Reshaping a minibinder for the tail completion protein

The target is the tail completion protein, or possibly one domain of it: MAITFTNIWETKILDTIRSFLNEEFAGSIPVYTGNFKDMGNQSIRLNPIGSDLLRIDATRAETREYIVDVSYTFKEKVLKKDTWEHILRQVSHIEALFHDNYKGSGNTFYDGRFETTRINQKTEEEEEIEGLNVIRWEWRGTYTGNIT

The starting minibinder is: HHHRPPVQLSLAQLMATRDAASAILDDPAFDDDPDLLEFDSADEFADFVDRYADENGMQVVMAMADDSGSRLVAMLYDERTGEIRPFRGRRRPQ

Co-folded model of the target and the binder:
Amino acid sequence: MAITFTNIWETKILDTIRSFLNEEFAGSIPVYTGNFKDMGNQSIRLNPIGSDLLRIDATRAETREYIVDVSYTFKEKVLKKDTWEHILRQVSHIEALFHDNYKGSGNTFYDGRFETTRINQKTEEEEEIEGLNVIRWEWRGTYTGNIT
Amino acid sequence: HHHRPPVQLSLAQLMATRDAASAILDDPAFDDDPDLLEFDSADEFADFVDRYADENGMQVVMAMADDSGSRLVAMLYDERTGEIRPFRGRRRPQ
Repeated sequence: MAITFTNIWETKILDTIRSFLNEEFAGSIPVYTGNFKDMGNQSIRLNPIGSDLLRIDATRAETREYIVDVSYTFKEKVLKKDTWEHILRQVSHIEALFHDNYKGSGNTFYDGRFETTRINQKTEEEEEIEGLNVIRWEWRGTYTGNIT
Repeated sequence: HHHRPPVQLSLAQLMATRDAASAILDDPAFDDDPDLLEFDSADEFADFVDRYADENGMQVVMAMADDSGSRLVAMLYDERTGEIRPFRGRRRPQ
């Protein structure tokens, strides 16, 4: 008999983040999940990294901190000043949106936050894409629940 | 062979780097340097700067052009010192 379980990664973490990103940026910045190649001039990519167990309560519910690599990519080797102003405005917008959604939709997770900002820290696959610029964050957020 | 450690910049540091690059491009003395390197295109400039950065232990943080596209600057993170330094160039007239 197969066990019954909750797909926390998909239903509580990734769907929630995609939801507020798509609501805010519908039609302007596509959002991708996983280790896919960049699909346009500007995009946001979510890559699940892992989770850390923080505690188990008396009901055996686990509290875990989930870690997502969030990247914002744009293509062009040399940009004019106005374009750089637009790019950094978008970076600020993304940061503000994640901070505003520290609990996700409907209190799905809590303490959602970016730990760091890094520029041009590219993966091996990203290095193969000509003219790619990447701004990247480590997102962390907490969820409490039973996996089974 | 090149090993590229992560460059960690805050949003405030990125904005300061943008402002410094813009100030360099707006400097009326930009074109007065007789040793200023010239390039046939912005892509040629970017490729040259990537090689220069690799050879000198640096990483490109951003590359910017003025409104005409004739003045070019790349802001380079020096892995040895932790400083961000400019590399200037000019596009040849068409």

All structures and binding effects here are predicted by computer, not measured in a laboratory.

Problem: The binder's first-strand Val61 rests against the target's Ile119. Is Val61Met predicted to bind better, worse or the same as the incumbent (the best design so far)?

Solution: About the same, so the starting design stays. Methionine keeps the Ile119 contact, and its backbone hydrogen-bonds to the target's Asn120. The site apparently accepts a flexible hydrophobic chain without rewarding it.

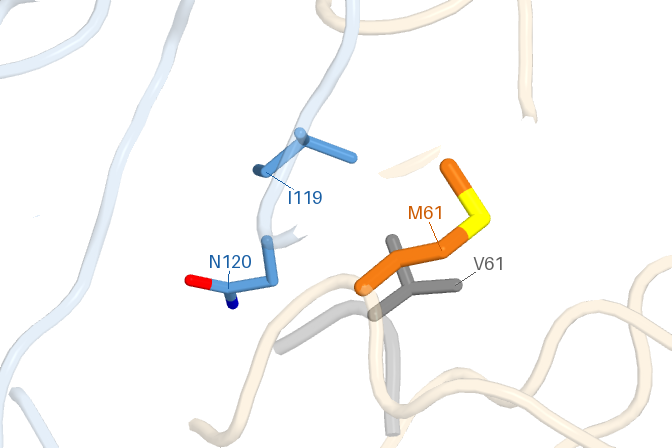
Val61Met beside the target's Ile119 and Asn120, with the old side chain gray, the new one orange and target residues blue. Here and below, any dashes link polar atoms that lie close in one sampled model; the text counts only contacts that most of the models share.

Problem: Gln8, in a binder loop, lies against the target's Arg118. Is Gln8Arg a predicted improvement or regression?

Solution: A large regression. The mutant cannot be placed reliably on the target. Repulsion between the neighbouring arginines is a plausible cause.

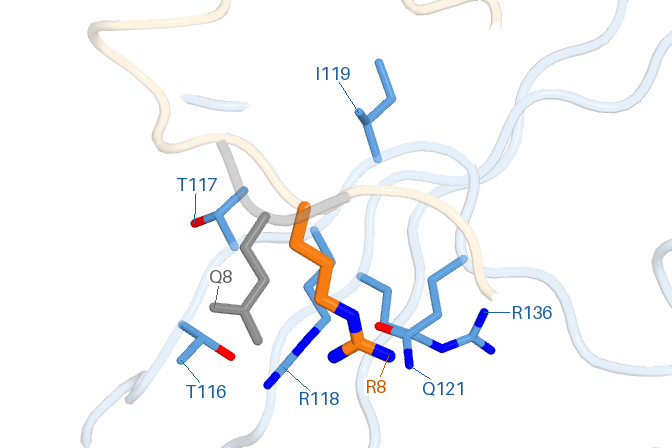
Gln8Arg, laid onto the earlier design's pose, near the target's Thr116, Arg118 and Gln121.

Problem: The binder's first-strand Ala63 touches the target's Val78, while its backbone hydrogen-bonds to Leu79 and Trp84. Does Ala63Val damage predicted binding?

Solution: It does, severely, and no trustworthy complex emerges. A branched side chain may prevent the close approach those hydrogen bonds need.

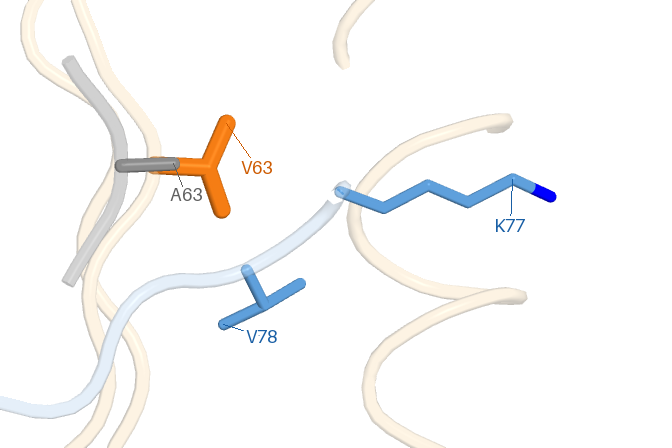
Ala63Val with the target's Lys77 and Val78.

Problem: Further along that strand, Ala65 makes only a backbone hydrogen bond with the target's Leu79. Briefly, what does Ala65Met do to modelled binding?

Solution: It improves it greatly, and this mutant becomes the incumbent. Methionine keeps that bond, adds a backbone bond with the target's Lys81, and lies across Val78, Leu79 and Lys80. It probably covers loop surface that alanine cannot reach. On the binder's first helix, Leu25 and Asp26 take over from Ser22 in holding Lys81.

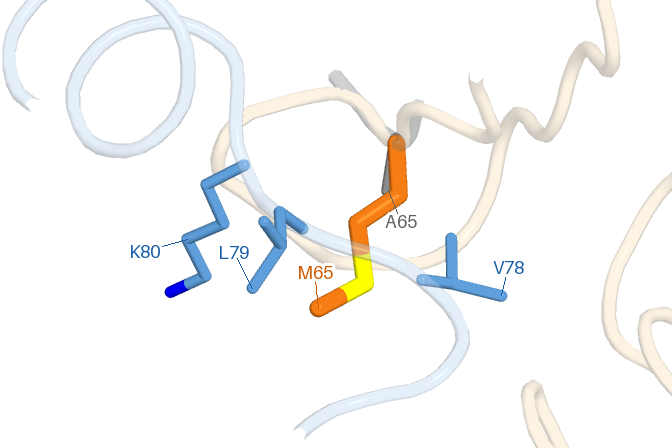
Ala65Met with the target's Val78, Leu79 and Lys80.

Problem: Next door, the binder's Met64 nestles against the target's Lys81 and Trp84. Is Met64Phe predicted to be favourable?

Solution: No, it is strongly unfavourable, leaving the binding position uncertain. A rigid ring may not fit where methionine can bend into place.

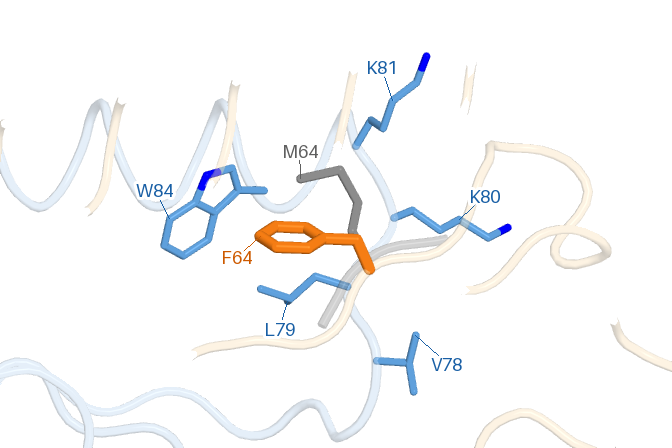
Met64Phe near the target's Lys81 and Trp84.

Problem: What would you expect Met64Leu to do to binding, at the same spot beside the target's Lys81 and Trp84?

Solution: Probably weaken it a great deal. Leucine touches both residues, so the contacts do not explain the drop. Taken with phenylalanine, it suggests that methionine's slim, unbranched shape matters more than hydrophobicity alone.

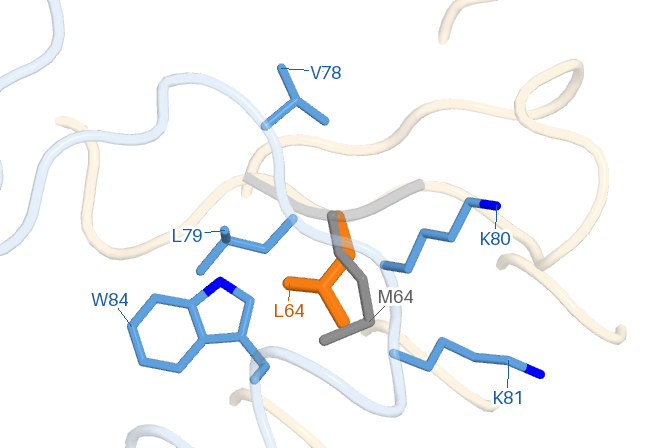
Met64Leu near the target's Lys81 and Trp84.

Problem: Back at the binder's Val61, against the target's Ile119, is Val61Trp predicted to be better, worse or the same?

Solution: Much worse. Tryptophan still meets Ile119, as the binder's Leu9 now does, but its Pro6 loses the target's Gln121. Since methionine is tolerated here, the bulky ring may be displacing the binder's N-terminal loop.

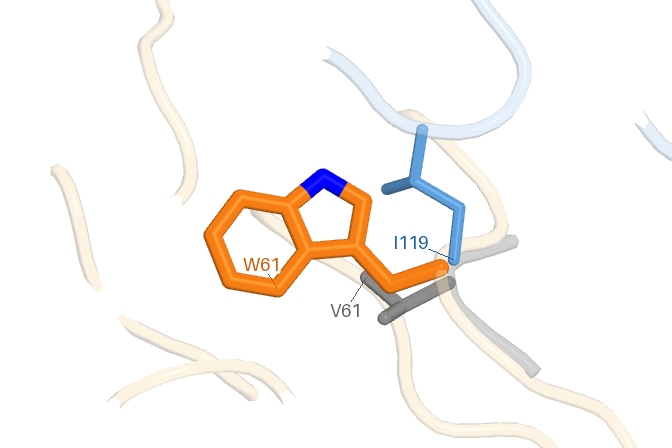
Val61Trp with the target's Ile119.

Problem: The binder's first-strand Met62 leans on the target's Trp84. In predicted binding, is Met62Phe an improvement or a regression?

Solution: A steep regression. The Trp84 contact survives, but the binder loses hydrogen bonds from Leu9 to the target's Thr117 and from Val60 to Asn120, along with Val61's hold on Ile119. The ring seems to lever the binder away from that target strand.

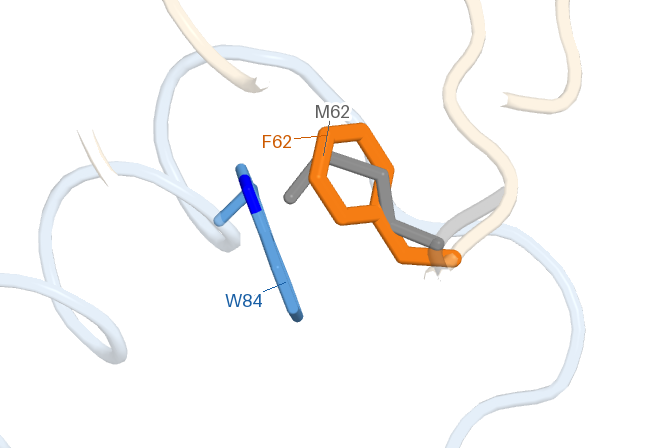
Met62Phe with the target's Trp84.

Problem: Asp67, in a binder loop, hydrogen-bonds through its backbone to the target's Lys80 and sits near the like-charged Asp82. Does Asp67Lys damage modelled binding?

Solution: It does; binding suffers. The backbone bond remains, the close pair of negative charges is gone, and the binder's Ser22 regains a hydrogen bond to the target's Lys81. These contacts do not account for the loss, though a positive charge near Lys80 and Lys81 may be unwelcome.

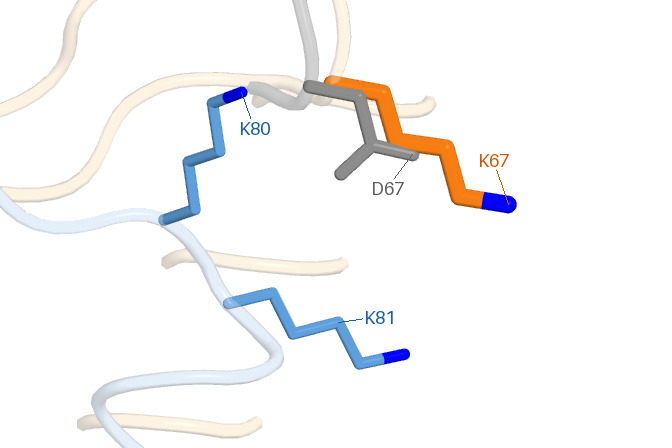
Asp67Lys with the target's Lys80 and Lys81.

Problem: Ser22, on the binder's first helix, only grazes the target's Lys81. What is the predicted effect of Ser22Tyr?

Solution: It badly impairs binding, and no dependable arrangement of the pair is found. Serine's light contact need not mean spare room, and tyrosine may crowd Lys81.

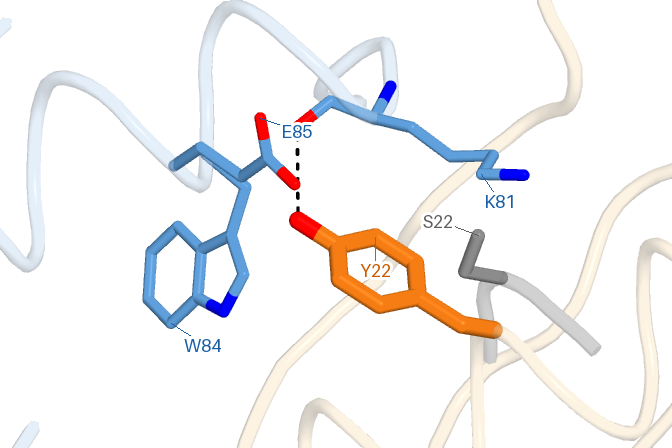
Ser22Tyr near the target's Lys81, Trp84 and Glu85.

Problem: One helical turn on, the binder's Leu25 sits against the target's Lys81. Is Leu25Lys a favourable replacement in the predictions?

Solution: No, it is highly unfavourable, and the mutant has no convincing placement. Leucine likely suits the hydrocarbon stem of Lys81, whereas another lysine would repel its charged tip.

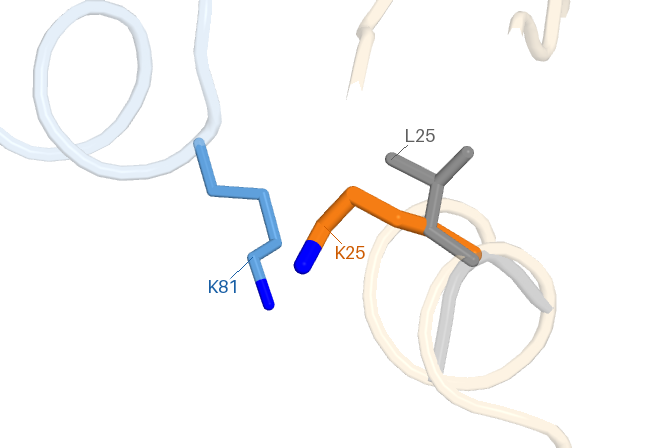
Leu25Lys, laid onto the earlier design's pose, beside the target's Lys81.

Problem: On the same binder helix, Arg18 touches the target's Trp84, Glu85 and Leu88, forming a salt bridge with Glu85. What should we expect Arg18Tyr to do to binding?

Solution: Probably strengthen it, and this mutant becomes the incumbent, retaining Met65. Tyrosine touches all three residues plus the target's Lys81, whose backbone it hydrogen-bonds. A broad ring with a polar tip appears to be worth more here than the salt bridge.

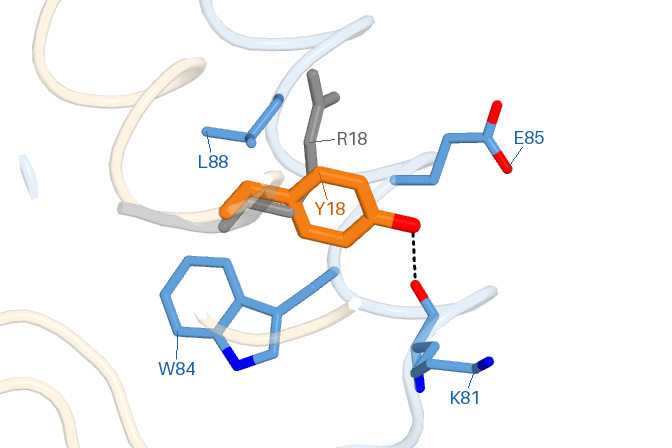
Arg18Tyr with the target's Lys81, Trp84, Glu85 and Leu88.

Problem: The binder's new Tyr18 spans the target's Lys81, Trp84, Glu85 and Leu88. Is Tyr18Val predicted to bind better, worse or the same?

Solution: Far worse. Valine reaches only Trp84 and Leu88, and the hydrogen bond disappears. Other contacts shuffle, with the binder's Leu25 also leaving Lys81. Valine seems too short for a stretch of helix that arginine and tyrosine both cover.

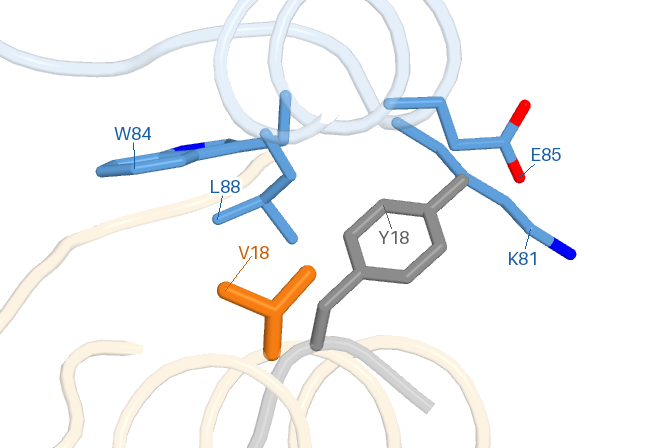
Tyr18Val with the target's Lys81, Trp84, Glu85 and Leu88.

Problem: Ala42, on the binder's second helix, contacts the target's Val78. Is Ala42Asp a modelled improvement or regression?

Solution: Neither; it performs about on par, and the incumbent stays. Aspartate still touches Val78, while the binder's Asp43 lets go of the target's Lys77. The position may be exposed enough to carry a charge.

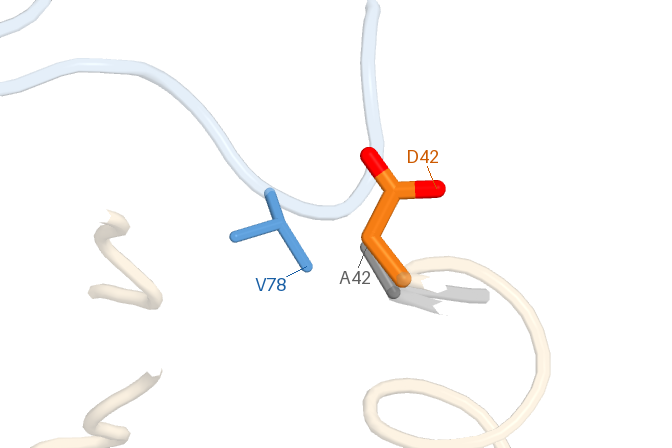
Ala42Asp with the target's Val78.

Problem: The binder's first-strand Val60 hydrogen-bonds through its backbone to the target's Asn120. Does Val60Pro damage predicted binding?

Solution: It doesn't; binding is roughly stable, and the incumbent is kept. The bond persists, presumably through the carbonyl oxygen, which proline also offers.

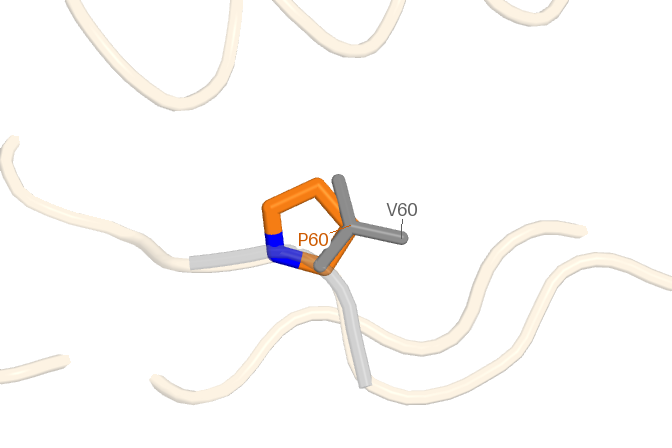
Val60Pro, with no target residue close enough to be drawn.

The best design carries Ala65Met and Arg18Tyr, and is predicted to bind far better than the start, with a confidently modelled interface: HHHRPPVQLSLAQLMATYDAASAILDDPAFDDDPDLLEFDSADEFADFVDRYADENGMQVVMAMMDDSGSRLVAMLYDERTGEIRPFRGRRRPQ

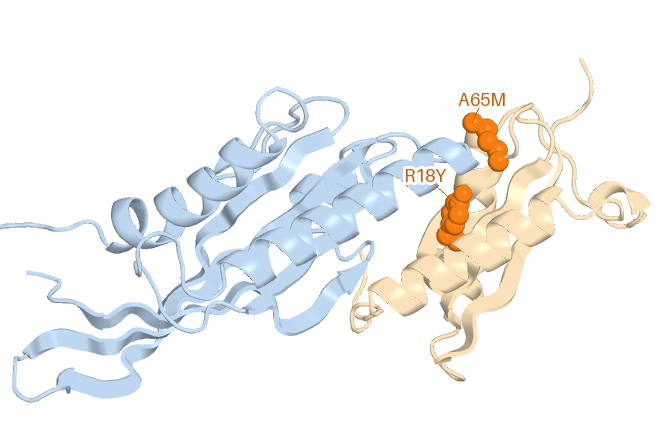
The whole final complex, with the target pale blue, the binder pale orange, and Tyr18 and Met65 as orange spheres.

The predictions favor a binder that grips the target's Lys77–Lys81 loop, the helix bearing Trp84 and Leu88, and the strand around Ile119. Backbone hydrogen bonds run from binder residues 63 and 65 to the loop, and from 7 and 9 to the strand.

Along the binder's first strand, they favor valine or methionine at 61, alanine at 63, and flexible methionines at 62, 64 and 65. On its first helix, they favor a large, hydrogen-bonding tyrosine at 18, a small residue at 22 and a hydrophobic leucine at 25. The binder's Asp26 and Asp47 complement the target's Lys81 and Lys77, while binder positions 42 and 60 each tolerate the replacement tried.

The changes to avoid, by these predictions, are aromatic rings at binder positions 22, 61, 62 and 64, branched side chains at 63 and 64, a short one at 18, and positive charges at 8, 25 and 67, which lie near the target's own basic residues.